User: A tryptophan on a helix of the bacterial RNA polymerase subunit sigma marks the site this nanobody is modelled against.

Target: MDNAELTQLMKRVADGDQVAFRGLSNALSQKIFAMAYRFLSGDRASAEDVTQDVLIKLWQYAPRWEAGGSVQAWVSRLTYNASMDVHRSRKNKSEEIPETLSVPETASDTVLQKEYKQVLLQAIKSLPDRQQEALLLTYFHDNSRREVASTMKTTEKAVEHLVARGLKALEKLIPSNLNGEKHVFAARSF

Starting nanobody: DVQLVESGGGLVQPGGSLRLSCAASGFTFSDYAMGWFRQAPGKEREFIGAINPKGNLTFYAVSEKGRFTISRDNSKNTLYLQMNSLRPEDTAVYYCAALDLFLGSTVKWLYWGQGTLVTVSS

Computed backbone of the complex, before any changes:
Amino acid sequence: MDNAELTQLMKRVADGDQVAFRGLSNALSQKIFAMAYRFLSGDRASAEDVTQDVLIKLWQYAPRWEAGGSVQAWVSRLTYNASMDVHRSRKNKSEEIPETLSVPETASDTVLQKEYKQVLLQAIKSLPDRQQEALLLTYFHDNSRREVASTMKTTEKAVEHLVARGLKALEKLIPSNLNGEKHVFAARSF
Amino acid sequence: DVQLVESGGGLVQPGGSLRLSCAASGFTFSDYAMGWFRQAPGKEREFIGAINPKGNLTFYAVSEKGRFTISRDNSKNTLYLQMNSLRPEDTAVYYCAALDLFLGSTVKWLYWGQGTLVTVSS
């Protein structure tokens, strides 16, 4: 299934089309599992969990999808990042993440990551001060909502509101040619 | 304070039905995708399914066989799980959770309830 077909399914999912989501899920599940299985050194149970998480992300993201990017490229990055999170969890129980689990970069991936990071930094700096602060504390300093609220001398509900508005504003500020990468790199680029 | 409070659990005979509720407060419920999980004794917590903020799109775990239906009422800040054709292996503590608004690389369930016990037994 090509990217144009995948994009159309994403748009229908955004409108609540259950059949479209089943079609999207069926088209991508085997590829996601195969990638995760490789990244996780044949750990089938963990690869199944990664596959479920990636499908949840697609399902969650569909209403915000804009047709400027590659669904397959985005799915590949989600799968890699979810697999790396499994390794980080194991690192809390073990010593290291093997280098052979790195996703090979394409030339466009490297350039896109650098360009996206610069655009994202500028977009965050253009936000109202409290939205900027809430996003940075939440996603770049790994603080809980409670910790962010304490630091900002406000309520957890206010922090949630600031983060939601900040993320919404970032969606509008990111150029359409980078749109498929917006959310994948938001926390990790900083 | 953010709270998620499950209710509606209890003892039910095999083949019976239960409807679980999850009352939400302290956050903007209608902005969040919501999910249901369960944990049987001695088992890891298991994802059942999720529902989007509008309530018009659901996602069920691959292992789910269509006996459970997730719904929500945003005017009441309440999430529901309708469970039908219950079996002894459905005995577990059932939890509701809110999915983080951030669409980064990981699925993060931000807020959790304390759970309600469902026992399916003769």
């Amino acid at each position: 299934m090509d990217n144009a077909e995948l994009t159309q399914l994403m748009k229908r999912v955004a409108d609540g089309d259950q059949v479209a989501f089943r079609g999207l899920s069926n088209a991508l599940s085997q590829k996601i599992f195969a990638m995760a299985y490789r990244f996780l050194s044949g750990d089938r149970a963990s690869a199944e969990d990664v596959t479920q998480d990636v499908l949840i992300k697609l399902w969650q993201y569909a209403p915000r999808w804009e047709a400027g990017g590659s669904v397959q490229a985005w799915v590949s990055r989600l799968t890699y990042n979810a697999s790396m999170d499994v390794h980080r969890s194991r690192k809390n129980k073990s010593e290291e993440i093997p280098e052979t689990l790195s996703v090979p970069e394409t030339a466009s991936d490297t350039v896109l990551q650098k360009e996206y990071k610069q655009v994202l930094l500028q977009a965050i700096k253009s936000l109202p001060d409290r939205q900027q602060e809430a996003l940075l504390l939440t996603y770049f300093h790994d603080n809980s909502r409670r910790e962010v609220a304490s630091t900002m001398k406000t309520t957890e509900k206010a922090v949630e509101h600031l983060v939601a508005r900040g993320l919404k504003a970032l969606e509008k500020l990111i150029p359409s040619n980078l749109n498929g990468e917006k959310h994948v790199f938001a926390a990790r680029s900083f | 304070d953010v709270q998620l409070v499950e209710s509606g659990g209890g003892l039910v005979q095999p083949g019976g039905s239960l409807r679980l509720s999850c009352a939400a407060s302290g956050f903007t419920f209608s902005d969040y995708a919501m999910g249901w999980f369960r944990q049987a004794p001695g088992k890891e917590r298991e994802f059942i399914g999720a529902i989007n903020p509008k309530g018009n799109l659901t996602f069920y775990a691959v292992s789910e066989k269509g006996r459970f239906t997730i719904s929500r009422d945003n005017s009441k800040n309440t999430l529901y799980l309708q469970m039908n054709s219950l079996r002894p292996e459905d005995t577990a503590v059932y939890y509701c959770a809110a999915l983080d608004l951030f669409l980064g690389s990981t699925v993060k369930w931000l807020y959790w309830g304390q759970g309600t016990l469902v026992t399916v037994s003769s």

How do they meet?

Model: Every structure here is predicted and every effect is a computed interface score, unconfirmed by experiment. Numbering is sequential along each chain, not by an antibody scheme.

Target Trp59 is surrounded by binder Ala33 in CDR1 and Ala50, Asn52, Leu57 and Phe59 in CDR2. CDR3 lies along target Asp53, Ile56, Lys57 and Gln60. Each mutant is made from and compared with the incumbent, the best design so far.

User: What do the swaps N56H and V107W do?

Model: The mutant is far inferior by the score. Binder Asn56 in CDR2 only grazes target Asp15 and Gly16, while Val107 in CDR3 rests against target Asp53, Ile56 and Lys57. The mutant has no reliable pose. Tryptophan may overfill valine's space, though neither swap is isolated.

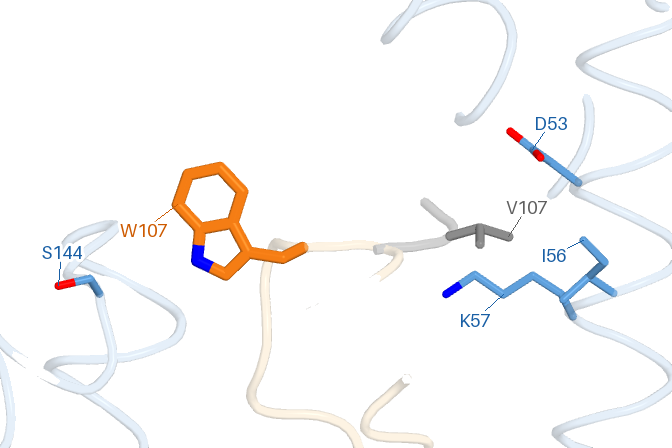
V107W overlaid on the earlier pose, with the old side chain gray, the new one orange, and target residues including Asp53, Ile56 and Lys57 blue. Dashes in these pictures mark polar contacts in a single prediction; the text counts only contacts that most of the models share.

User: What about L101P in CDR3?

Model: It outperforms the start in silico and becomes the incumbent. Leucine brushes target Gln60 and Arg64, and proline only Gln60, so contacts don't explain the gain. Proline restricts the backbone and may steady the loop.

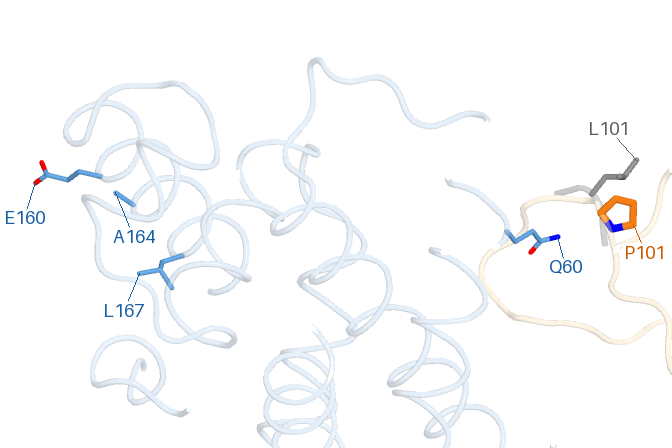
L101P near target Gln60, Glu160, Ala164 and Leu167.

User: And L103I with T106S, in the same loop?

Model: The score is about level, and the incumbent stays. Binder Ile103 keeps leucine's contacts with target Gln60 and Tyr61 but loses Arg64. Binder Ser106 keeps the backbone hydrogen bond to target Lys57 but loses Asp85. Those lost contacts seem to matter little.

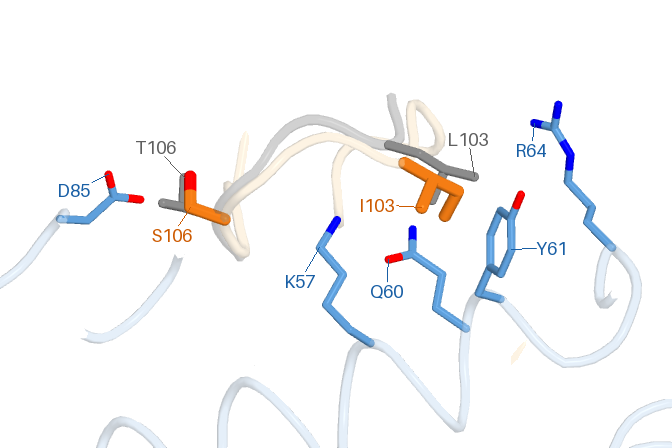
L103I and T106S with target Lys57, Gln60, Tyr61, Arg64 and Asp85.

User: How about L103G with T106S?

Model: This pair underperforms in silico. Binder Gly103 trades leucine's packing for a backbone hydrogen bond to target Lys57, which binder Ser106 also bonds. Despite some new contacts elsewhere, binder Thr58 loses a hydrogen bond to target Gln18, and binder Val107 leaves target Ile56. Only position 103 differs from the previous mutant, so glycine may unsettle this particular loop sequence.

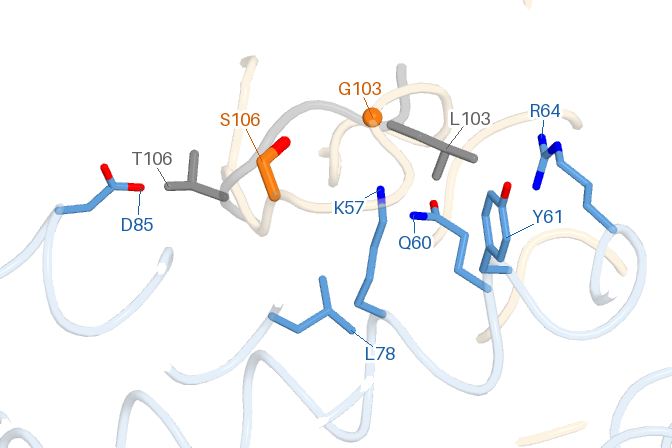
L103G and T106S with target Lys57, Gln60, Tyr61, Arg64 and Asp85.

User: What happens with P101N and V107E?

Model: By the score it is far inferior, and its placement is uncertain. Binder Pro101 has little contact to lose, whereas glutamate at 107 would put a negative charge beside target Asp53 and hydrophobic Ile56. That mismatch is plausible, but losing proline may also contribute.

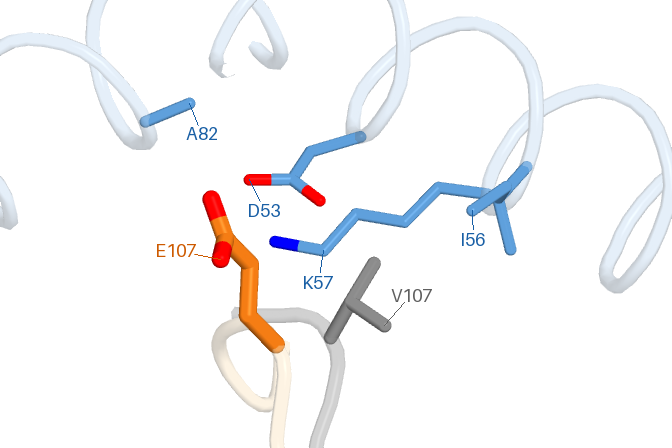
V107E beside target Asp53, Ile56 and Lys57.

User: And A50Y with P101L?

Model: It underperforms heavily in silico, with no dependable pose. Leucine at binder position 101 is compatible with a pose in the starting design, so suspicion falls mainly on tyrosine. Binder Ala50 sits against target Trp59, probably leaving no room for a ring.

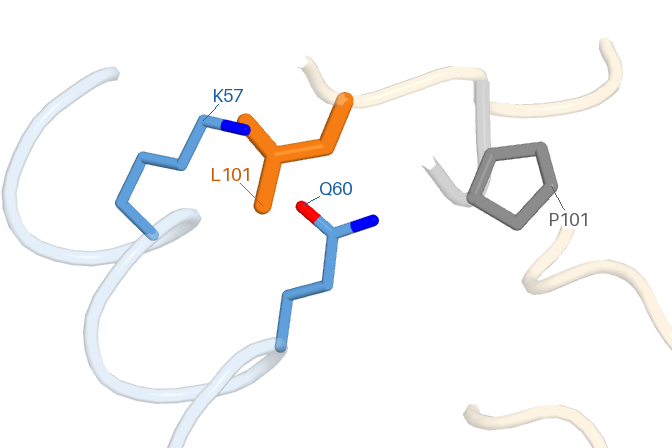
P101L overlaid on the earlier pose near target Lys57 and Gln60.

User: What do A33M and T58V give?

Model: A far inferior score and an unresolved placement. In the incumbent, binder Ala33 touches target Trp59, and Thr58 in CDR2 hydrogen-bonds to target Gln18 through both backbone and side chain. Methionine may crowd the tryptophan, and valine lacks threonine's hydroxyl. Either could be responsible.

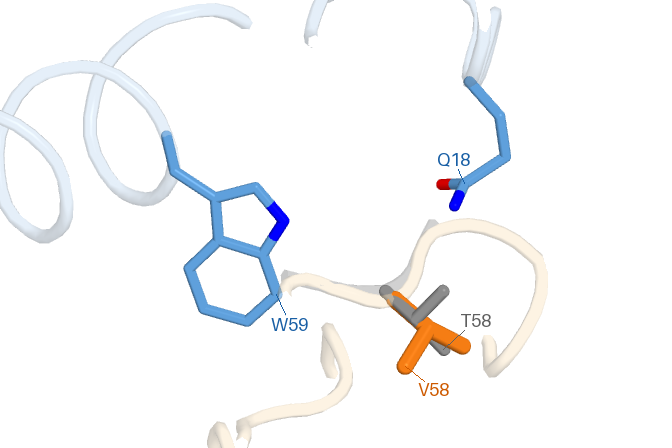
T58V overlaid on the earlier pose near target Gln18 and Trp59.

User: What about N52M alone?

Model: It underperforms by a wide margin in silico. Binder Asn52 lies against target Trp59, and with methionine no trustworthy pose emerges. A flexible chain may suit that surface poorly, but there are no new contacts to show why.

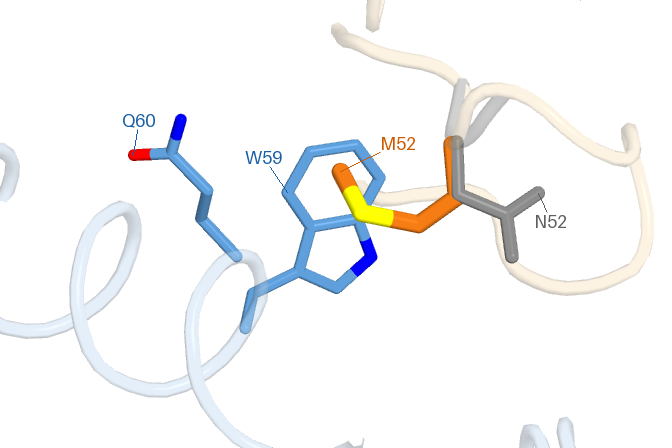
N52M overlaid on the earlier pose near target Trp59 and Gln60.

User: How do F102D and L103G fare in CDR3?

Model: The mutant is superior by the score, so both swaps join Pro101 in the incumbent. Binder position 102 exchanges a faint contact with target Lys57 for one with Tyr61. Binder Gly103 gives up leucine's packing and merely skims those two residues. Contacts don't account for the gain. Shedding exposed hydrophobic bulk might help, and glycine's effect seems to depend on its neighbours.

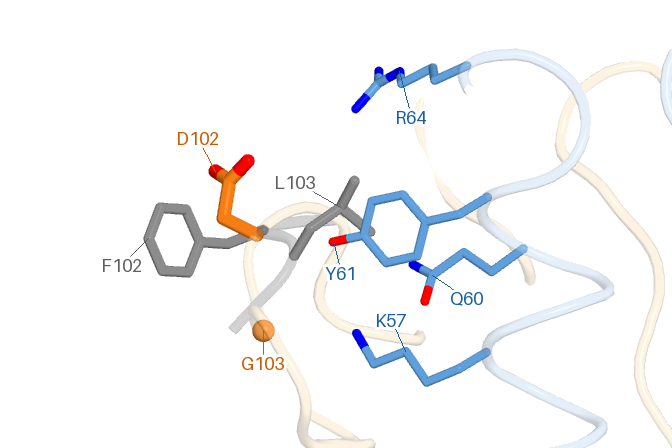
F102D and L103G with target Lys57, Gln60, Tyr61 and Arg64.

User: And D102S with T106S?

Model: That is inferior by the score and isn't kept. Binder Ser102 replaces aspartate's light touch on target Tyr61 with a backbone hydrogen bond to Lys57, while binder position 106 keeps its own bond there. The contacts leave the decline unexplained; an extra hydrogen bond doesn't guarantee improvement.

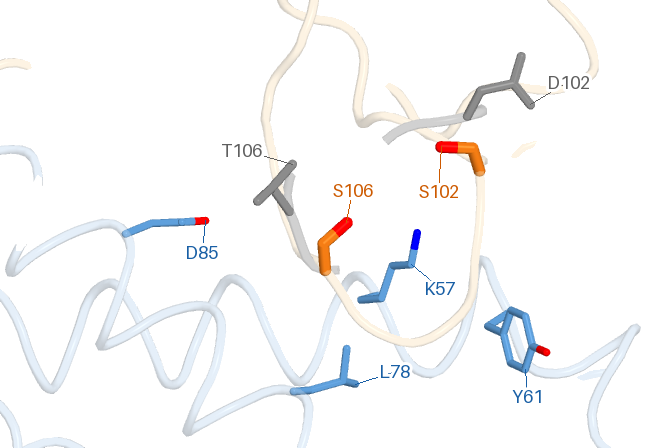
D102S and T106S with target Lys57, Tyr61, Leu78 and Asp85.

User: What about N52M with L57F in CDR2?

Model: In silico it underperforms badly. Binder Met52 touches target Trp59 and adds Gln60, while binder Phe57 keeps target Gln18 and Trp59 but trades Gly16 for Phe21. The pose shifts: binder Ala33 and Ala50 leave target Trp59 for Gln60 and Ile56 respectively, and binder Thr58 loses its backbone bond to target Gln18. Disturbing the enclosure around the tryptophan probably outweighs the new contacts.

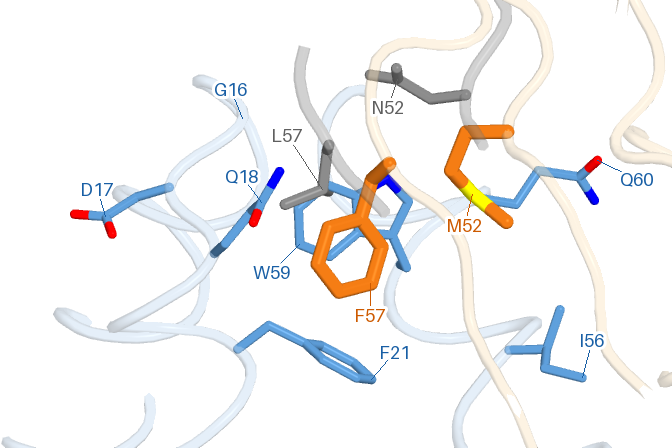
N52M and L57F with target Gly16, Gln18, Phe21, Trp59 and Gln60.

User: And A50S with L99P?

Model: The mutant is far inferior by the score and can't be placed reliably. Serine would add a polar hydroxyl where binder Ala50 meets target Trp59. Proline replaces CDR3's Leu99, which leans on target Gln60, and could distort the loop. Their effects can't be separated.

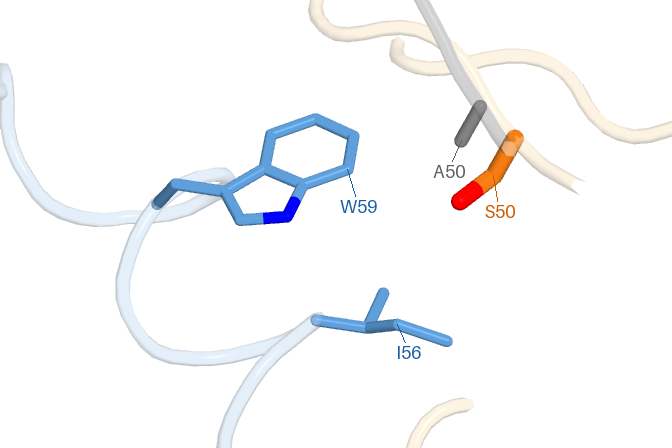
A50S beside target Ile56 and Trp59.

User: What do N52W and F59I do?

Model: Together they outperform the incumbent in silico, and both carry forward. Where asparagine packs only against target Trp59, binder Trp52 also reaches target Ala14, Gly16 and Pro63 and hydrogen-bonds to Trp59's backbone. Binder Ile59 retains phenylalanine's contacts with target Phe21, Leu55, Ile56 and Trp59. A broad, rigid ring with a hydrogen-bond donor may supply what methionine can't, though neither swap is tested alone.

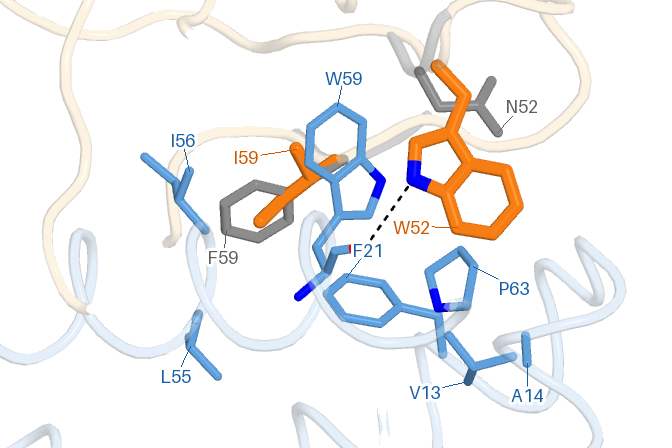
N52W and F59I with target Ala14, Phe21, Leu55, Ile56, Trp59 and Pro63.

User: How about P101S with V107W?

Model: It is much inferior by the score, without a credible pose. In this incumbent, binder Pro101 makes a backbone hydrogen bond to target Arg64, and serine may loosen that stretch. Tryptophan again may be too large for valine's place against target Asp53, Ile56 and Lys57.

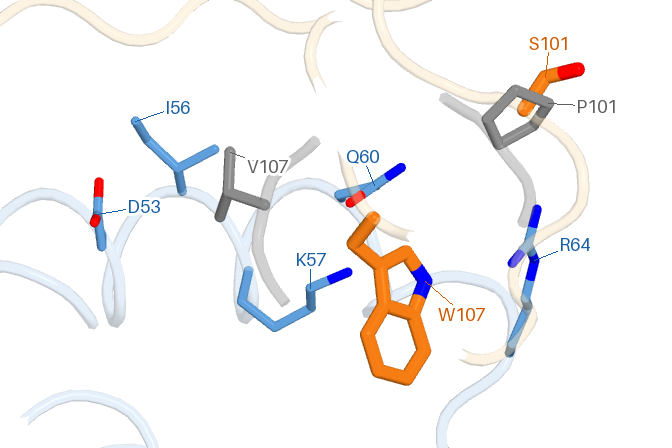
P101S and V107W overlaid on the earlier pose near target Asp53, Ile56, Lys57 and Arg64.

User: And W52I with T58S?

Model: This mutant underperforms sharply in silico, and its pose is uncertain. Isoleucine lacks binder Trp52's reach and its donor to the target backbone. Serine keeps the hydroxyl that binder Thr58 offers target Gln18, so losing tryptophan seems the likelier cause.

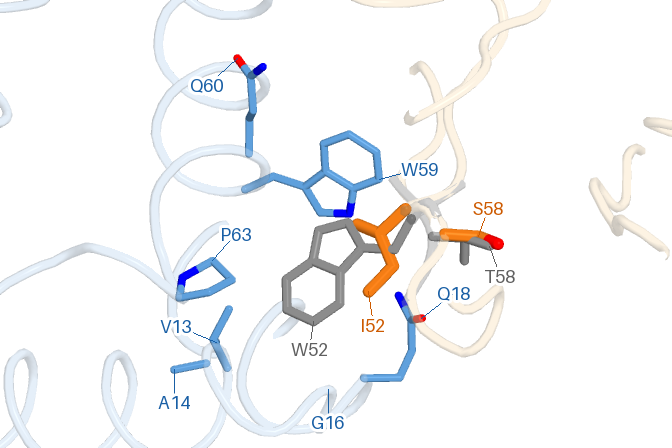
W52I and T58S overlaid on the earlier pose near target Ala14, Gly16, Gln18, Trp59 and Pro63.

User: Which design is best overall?

Model: The one carrying N52W, F59I, L101P, F102D and L103G. It is far superior to the start by the score, with moderate confidence in its predicted interface.

Its sequence: DVQLVESGGGLVQPGGSLRLSCAASGFTFSDYAMGWFRQAPGKEREFIGAIWPKGNLTIYAVSEKGRFTISRDNSKNTLYLQMNSLRPEDTAVYYCAALDPDGGSTVKWLYWGQGTLVTVSS

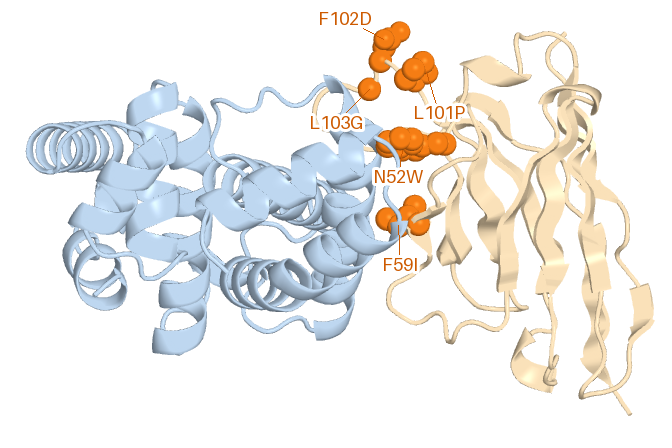
The final complex, with the target pale blue, the binder pale orange and side chains changed from the start as orange spheres.

User: What does this target want from a binder?

Model: The predictions favor enclosing target Trp59, using small alanines at binder positions 33 and 50, tryptophan at 52 and leucine at 57. A hydrophobic side chain at binder 59 covers target Phe21, Leu55 and Ile56, while framework Phe47 meets target Gln52 and Ile56. Binder Thr58 supplies hydrogen bonds to target Gln18.

In CDR3, they favor Leu99 against target Gln60, proline at 101, aspartate paired with glycine at 102 and 103, and compact valine at 107. That loop's backbone bonds to target Lys57, Gln60 and Arg64.

They disfavor methionine at binder 52. With less certainty, because the swaps come in pairs, they also disfavor isoleucine there, bulk at 33, 50 or 107, negative charge at 107, serine at 50, phenylalanine at 57, valine at 58 and proline at 99.